# Side-chain swaps in a minibinder against ribonuclease VapC

The surface of interest on the bacterial ribonuclease VapC comprised a short strand, nearby loops, parts of several helices and the N-terminus. The binder was a helical miniprotein of 87 residues. All structures were predicted, and every verdict on binding was computed from their interfaces rather than measured.

Target sequence: MMLMDVNVLVYAHREDAKDHRAYRDWLEFVINSNTAYGFSELVLSGFIRVVTHPKVFEKPSSLEVAIAFAQQFRSAEYAVCLAPGRNHWDLFLQCVQSISAQGNDIPDAYHAALALEWDCDWVTADKGFRRFKGLRVRHPLK

Starting binder: SNLDPTEIRKAQLKAVEEAMAEHKKITEGIKKLSGSYSDEAKALIKAMKELARRILKHEISDEEFEAKMASIREPLAKLRAELEALQ

Here is the predicted structure of the unmutated complex.
């Protein structure tokens, strides 16, 4: 099962993002032709934070538009909500320790642990996730 | 030896994922050839999503999981036979 990172959703949503059309078309293909995909509500929360942020975008998305996009993504017929299970905390600590994580690495380890716990392909434009041993990292456009 | 409870939950979620994949493939095929598919077929998605939610929250026993999966696989096999008859 694929599990998407924040950056994939941001690029598919924001028309001013690099390669936006390719990300949008890829995401629409996954939603409509892939039989199942995973999402986390933590990623959706992060997506809303980023696209509405005035220090990230000169013209941020309205809250209404950001929520509508997130709701469409989570409500798809074959979408599966993934959340931390009983093994997530131990996997998270292993991820943090294995890369000697600091500061901004901590949220990445949390997502990596969720994908590891549920045996997902972690879909992201951030090659930095390849640091996590055993994580299958997939770039959506490659 | 007994499987790790976490490995059991991963295997259960995988089984639900595979059933959802098969359901989508079959129902899209039936719709293409017949124009529609039954309300019972539509209801299977809700059952599969609820089962996945219960697995993730550890709200289901192994025995109950097997019963729920059987109740999904039986109508799914009937849908597969329906698609094959249309081809």
């Amino acid at each position: 099962m694929m599990l998407m990172d924040v950056n994939v959703l941001v690029y598919a949503h924001r028309e001013d993002a690099k390669d936006h059309r390719a990300y949008r078309d890829w995401l629409e293909f996954v939603i409509n032709s892939n039989t199942a995909y995973g999402f986390s509500e933590l990623v959706l929360s992060g997506f809303i934070r980023v696209v509405t942020h005035p220090k990230v975008f000169e013209k941020p998305s309205s809250l209404e538009v950001a929520i509508a996009f997130a709701q469409q993504f989570r409500s798809a017929e074959y979408a599966v909500c993934l959340a931390p299970g009983r093994n997530h905390w131990d996997l998270f600590l292993q991820c943090v320790q294995s890369i000697s994580a600091q500061g901004n690495d901590i949220p990445d380890a949390y997502h990596a642990a969720l994908a590891l716990e549920w045996d997902c392909d972690w879909v992201t434009a951030d090659k930095g996730f390849r640091r996590f041993k055993g994580l299958r990292v997939r770039h959506p456009l490659k | 030896s007994n499987l790790d409870p976490t490995e059991i939950r991963k295997a259960q979620l995988k089984a639900v994922e595979e059933a959802m994949a098969e359901h989508k493939k079959i129902t899209e095929g039936i719709k293409k050839l017949s124009g529609s598919y039954s309300d019972e077929a539509k209801a299977l998605i809700k059952a599969m999503k609820e089962l996945a939610r219960r697995i993730l929250k550890h709200e289901i026993s192994d025995e109950e999981f097997e019963a729920k999966m059987a109740s999904i696989r039986e109508p799914l096999a009937k849908l597969r036979a329906e698609l094959e008859a249309l081809q």

Each mutant was made from and compared with the parent, meaning the best design so far. Swaps were always in the binder.

## Mutant 1: L13→P

L13 lay in helix 1 of the starting design, which had no reliable pose from which to read contacts. Proline was predicted to be damaging. The mutant also lacked a settled pose, so contacts offered no explanation, although proline commonly disrupts helices.

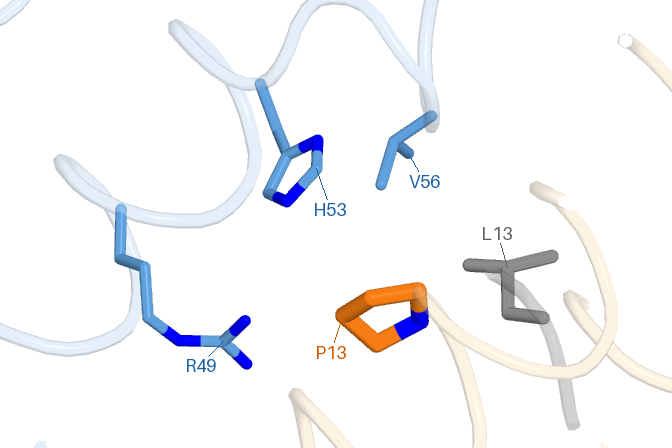
L13→P near target R49, H53 and V56, with the old binder laid onto the new pose, the old side chain gray, the new one orange and target residues blue. The close-ups each come from a single predicted structure, whose polar contacts are dashed; the description keeps to bonds found in a majority of the models.

## Mutant 2: E17→K, T27→L, K57→M

E17 and T27 in helix 1 and K57 in helix 2 likewise had no assignable partners. This mutant was expected to be a weaker binder. Its placement stayed uncertain, leaving the cause unknown.

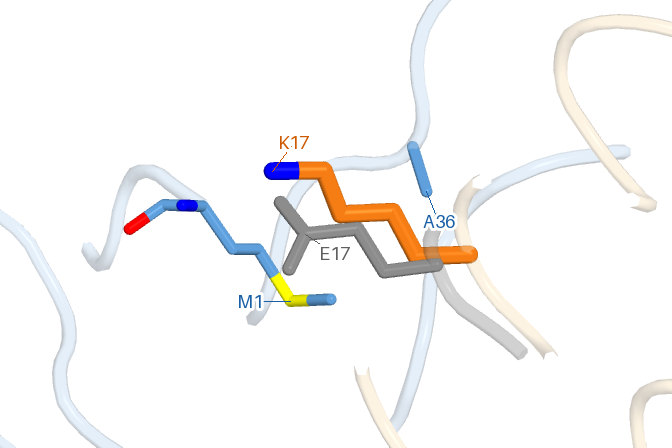
E17→K beside target M1 and A36.

## Mutant 3: T6→G, E28→K

T6 and E28 sat toward opposite ends of helix 1, again without defined contacts. The pair was predicted to be advantageous, and this mutant became the parent. A credible pose emerged, with G6 grazing target N87 and K28 hydrogen-bonding to the backbone of target N32. Lysine can donate to a carbonyl where glutamate cannot, which may have helped, but neither swap was tried alone.

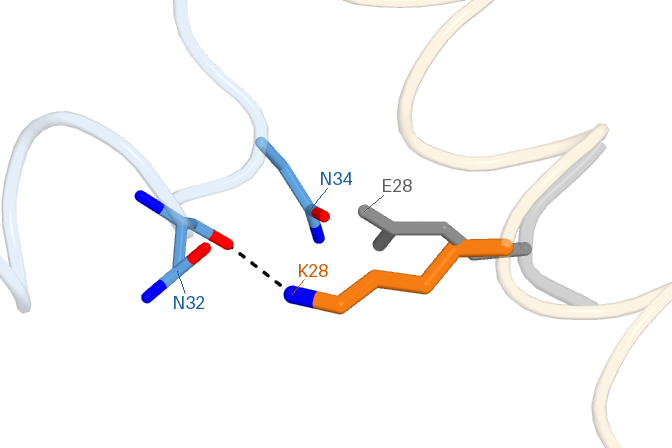
E28→K beside target N32 and N34.

## Mutant 4: G6→N, E17→Y, K25→S

In helix 1, G6 had brushed target N87, E17 had packed against target M1 and bonded to its backbone, and K25 had rested on target N34. The swaps were predicted to be tolerated, with little change, and the parent stayed. N6 hydrogen-bonded to target N87, Y17 to target T35 and the A36 backbone, and S25 to target N34. These polar bonds perhaps only replaced bonds to water.

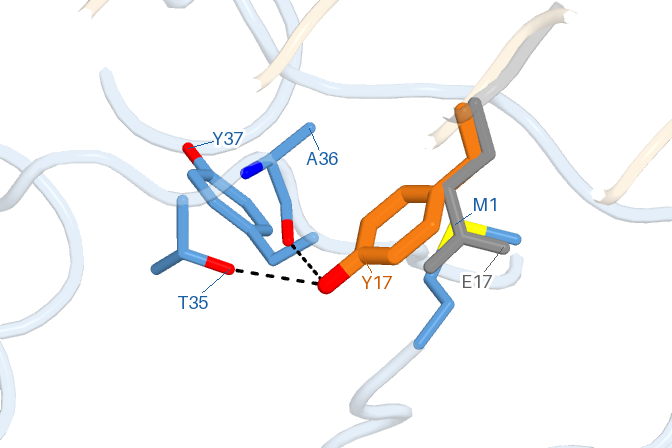
E17→Y among target M1, T35, A36 and Y37.

## Mutant 5: M20→V, K24→M, K28→Q

Along helix 1, M20 had lain against target A36, Y78 and V80, while K24 had bonded to the target backbone at I31 and S33, and K28 at N32. A far weaker binder was expected. No trustworthy pose remained. Shortening the methionine and removing both ammonium groups plausibly cost packing and hydrogen bonds together, though their shares could not be separated.

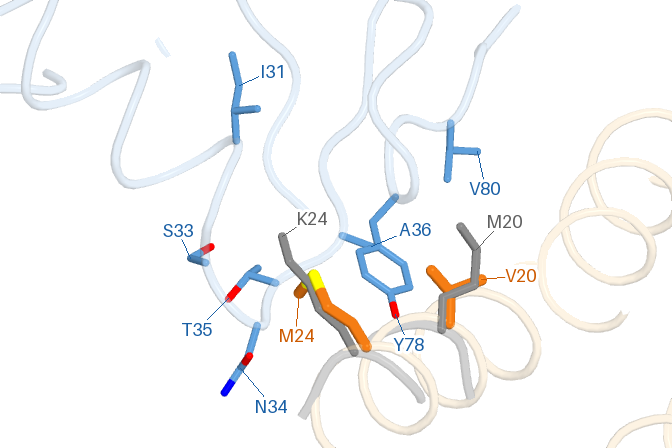
K24→M and M20→V with target I31, S33, A36, Y78 and V80.

## Mutant 6: L56→Q

L56, in helix 2, had nestled against target L82 and W118. This single swap was predicted to be highly advantageous and was carried forward. Q56 kept both packing partners and added hydrogen bonds to the backbone of target C81 and A83. Its amide probably satisfied main-chain groups that leucine could not. Elsewhere, binder K24, Y37 and H58 gained bonds to the target's T35 backbone, E77 and R86, respectively.

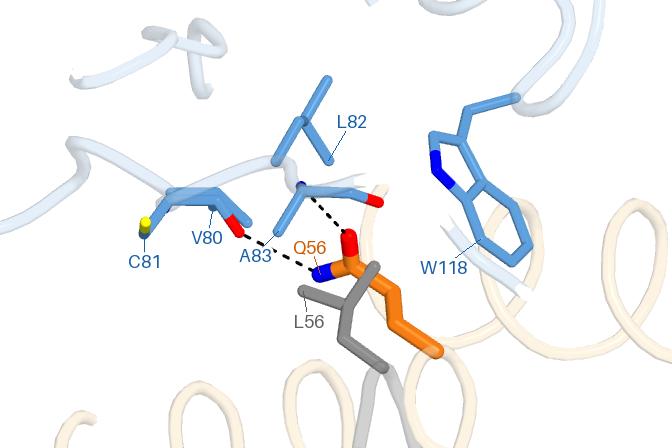
L56→Q with target C81, L82, A83 and W118.

## Mutant 7: Q56→H

Q56 had tied helix 2 to the backbone of target C81 and A83. With histidine there, the design was expected to be a much weaker binder. It lost its defined pose. Polarity alone was apparently insufficient, as a rigid ring may not match the reach and donor-acceptor geometry of glutamine.

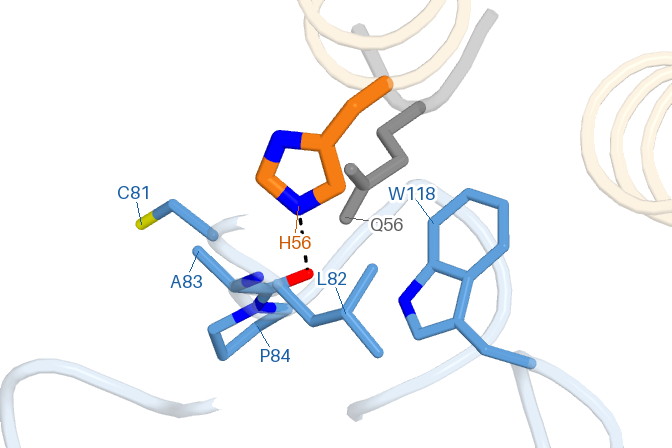
Q56→H with target C81, L82, A83, P84 and W118.

## Mutant 8: R9→N, E17→D

In helix 1, R9 had leaned on target W118, and E17 had bonded to the backbone of target M1. Predicted binding was essentially unchanged, so the parent was kept. N9 still met target W118, and D17 touched target M1 without the bond, while binder K14 gained a salt bridge to target D119. Neither long side chain seemed essential.

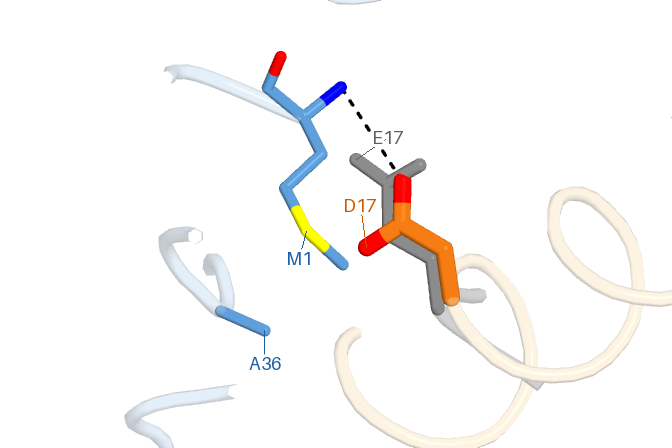
E17→D beside target M1 and A36.

## Mutant 9: D4→E, R9→K, A21→L

Loop residue D4 had skimmed target N87; in helix 1, R9 had contacted target W118, and A21 had just reached target N34 and T35. The combination was predicted to be damaging. K9 retained its partner and L21 pressed against target T35, but E4 found no lasting contact. Binder H23 and K25 stopped packing against target Y78 and N34, possibly because the bulkier leucine displaced the helix.

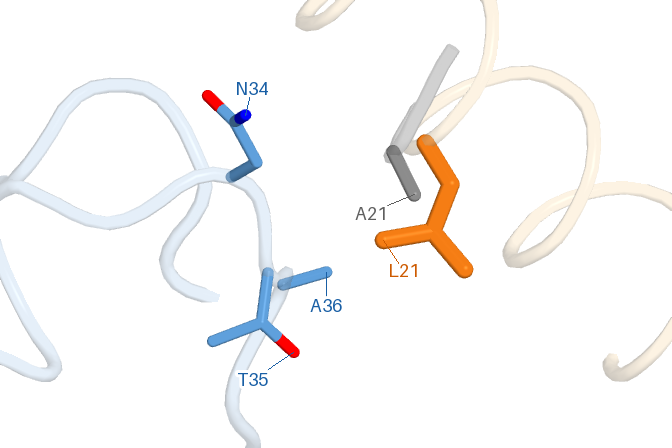
A21→L near target N34, T35 and A36.

## Mutant 10: M20→Q, K25→G, K49→R

M20 had covered target A36, Y78 and V80, K25 had touched target N34, and K49 in helix 2 had bonded to the backbone of target A76, E77 and A79. These swaps were predicted to be severely damaging. The binder could no longer be placed reliably. A polar amide on a hydrophobic patch, a helix-loosening glycine or an ill-fitting guanidinium group could each have contributed.

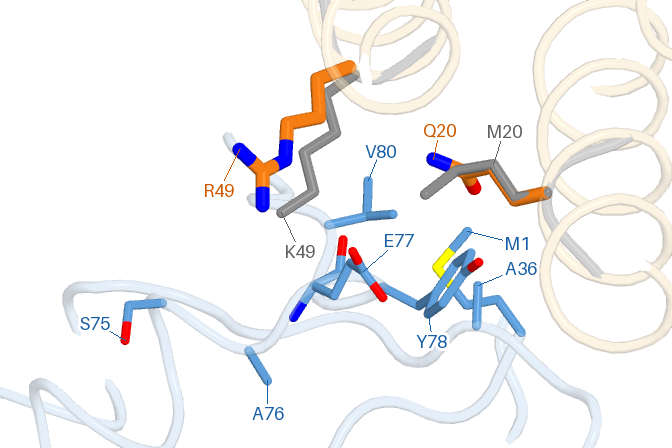
K49→R and M20→Q near target A36, A76, E77, Y78 and V80, with the mutant laid onto the parent's pose.

## Mutant 11: K10→T, H58→K

K10 in helix 1 had lain against target D119, and loop residue H58 had hydrogen-bonded to target R86. The result was expected to be a weaker binder. T10 bonded to the backbone of target E117 and touched target W118, but K58 brought a positive charge close to target R86. That repulsion may have outweighed the gains.

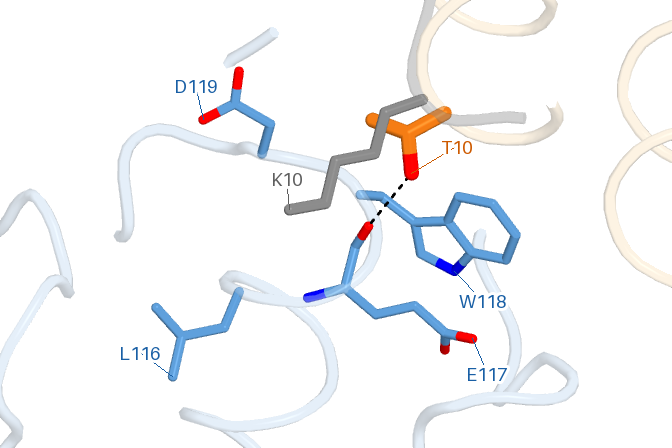
K10→T with target L116, E117, W118 and D119.

## Mutant 12: T27→W, K28→F, I45→N

T27 had hydrogen-bonded to target Y78, K28 had only brushed target N32 and N34 in this parent, and I45 in helix 2 had packed against target E77 and Y78. The prediction was for a far weaker binder. W27 made only glancing contact, F28 and N45 met target Y78, and N45 bonded to the target E77 backbone. Losing the threonine's bond and the isoleucine's nonpolar surface may have mattered, as may the lost bond from binder Y37 to target E77.

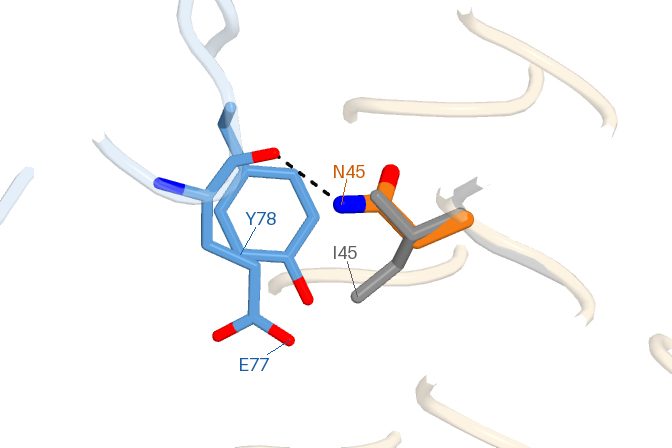
I45→N beside target E77 and Y78.

## Mutant 13: L13→Y, K49→Y

L13 had rested on target W118, and K49 had engaged the backbone of target A76, E77 and A79. The tyrosines were predicted to be very damaging. No dependable pose survived. An aromatic ring probably could not replace lysine's multiple backbone bonds, and crowding at binder position 13 was also possible.

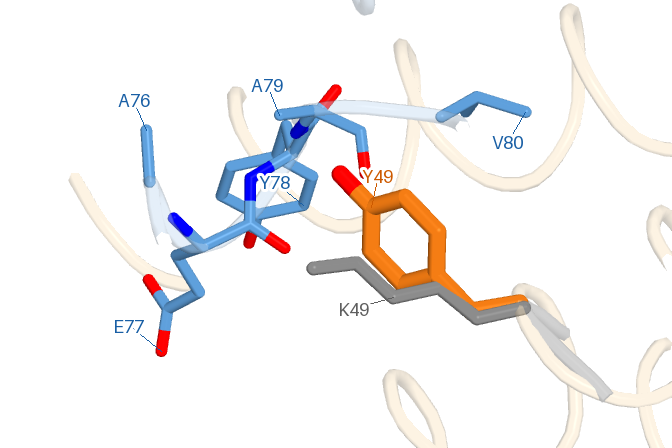
K49→Y near target A76 through V80, with the mutant laid onto the parent's pose.

## Mutant 14: R9→A, E17→A, I45→V

R9 had contacted target W118, E17 target M1, and I45 target E77 and Y78. This mutant was expected to be a stronger binder and became the parent. A9 and V45 kept those partners, while A17 only grazed target M1 and A36. Binder D4 gained a bond to target N87 and binder P5 met target R86, which lost its bond to binder H58. Smaller side chains may have improved the fit, and alanine favors helices, but no swap was isolated.

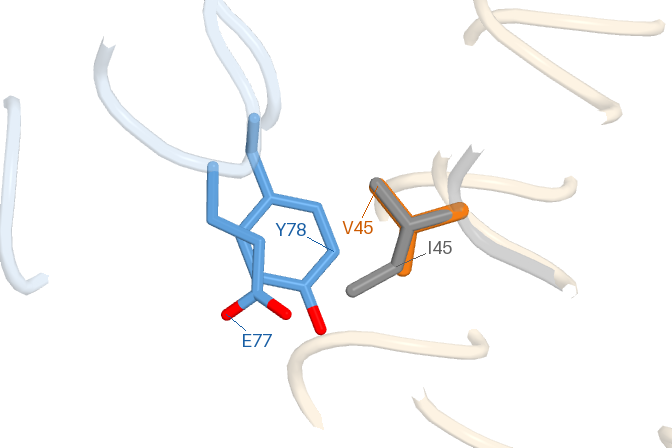
I45→V beside target E77 and Y78.

## Mutant 15: A17→R, K24→R

A17 had lightly touched target M1 and A36, and K24 had bonded to the backbone of target I31, S33 and T35. Together the arginines were predicted to be damaging. Yet R24 preserved those bonds, and R17 added others to the backbone of target W118 and D119. Binder K25 left target N34, but the contacts did not clearly explain the decline.

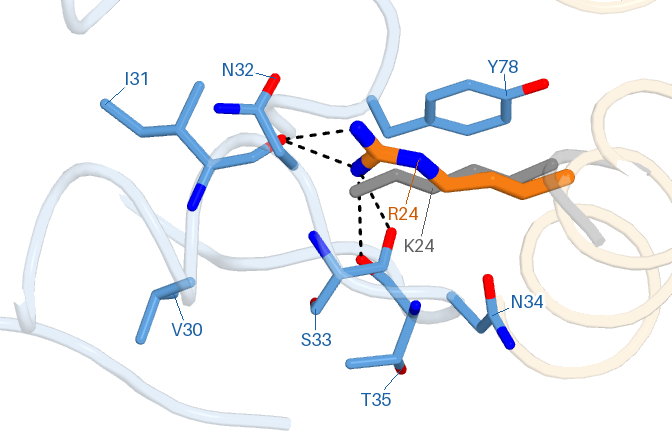
K24→R with target V30 through T35 and Y78.

## Mutant 16: G6→Y, H23→V

In helix 1, G6 had skimmed target N87, while H23 had both packed against and hydrogen-bonded to target Y78. A weaker binder was expected. Y6 bonded to the backbone of target L116 and E117, but V23 scarcely reached target Y78, and binder D4 and P5 lost their bond and packing, respectively. Those losses probably exceeded what the tyrosine supplied.

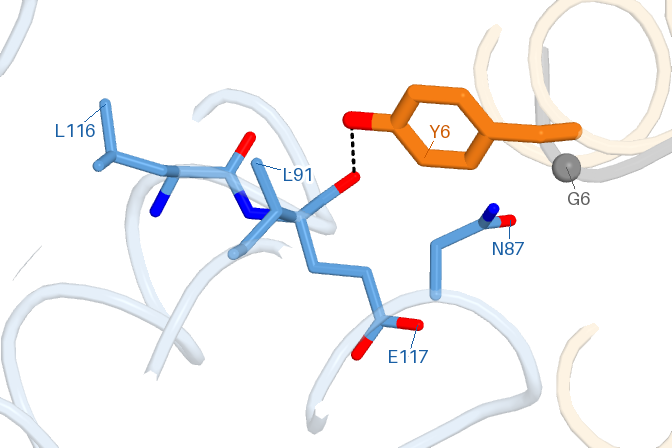
G6→Y among target N87, L91, L116 and E117.

## The design with T6→G, R9→A, E17→A, E28→K, I45→V and L56→Q

Mutant 14 was the best overall, combining its own swaps with those of mutants 3 and 6. It had a confidently modelled interface and was expected to be a far stronger binder than the start.

Final binder: SNLDPGEIAKAQLKAVAEAMAEHKKITKGIKKLSGSYSDEAKALVKAMKELARRIQKHEISDEEFEAKMASIREPLAKLRAELEALQ

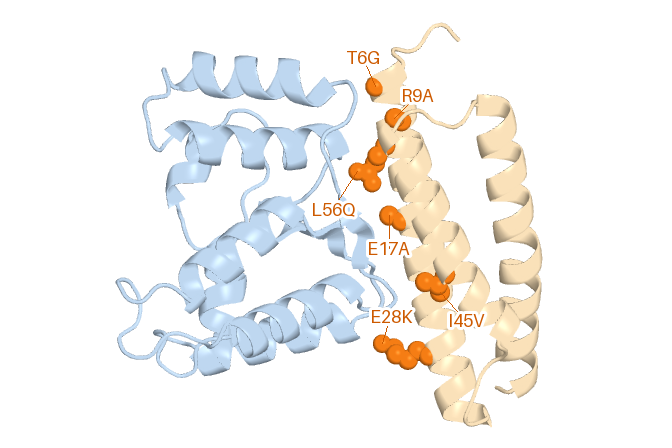
The whole final complex, with the target pale blue, the binder pale orange and side chains that differ from the start as orange spheres.

The predictions favored binder side chains that hydrogen-bonded to exposed target backbone. Glutamine at 56, facing target C81 and A83, was the clearest case. Lysines at 24 and 28 served target I31 through T35, and lysine at 49 served target A76, E77 and A79, though their support came from combined swaps.

Around these, the favored designs placed nonpolar M20 and V45 and hydrogen-bonding H23 and T27 against target Y78, with binder L13 against target W118. Alanine sufficed at binder positions 9 and 17. The predictions disfavored histidine at 56 and proline at 13 and, less conclusively, bulk at 21, replacement of M20, K24 or K49, and positive charge beside target R86. Extra hydrogen bonds at the rim did not reliably improve predicted binding.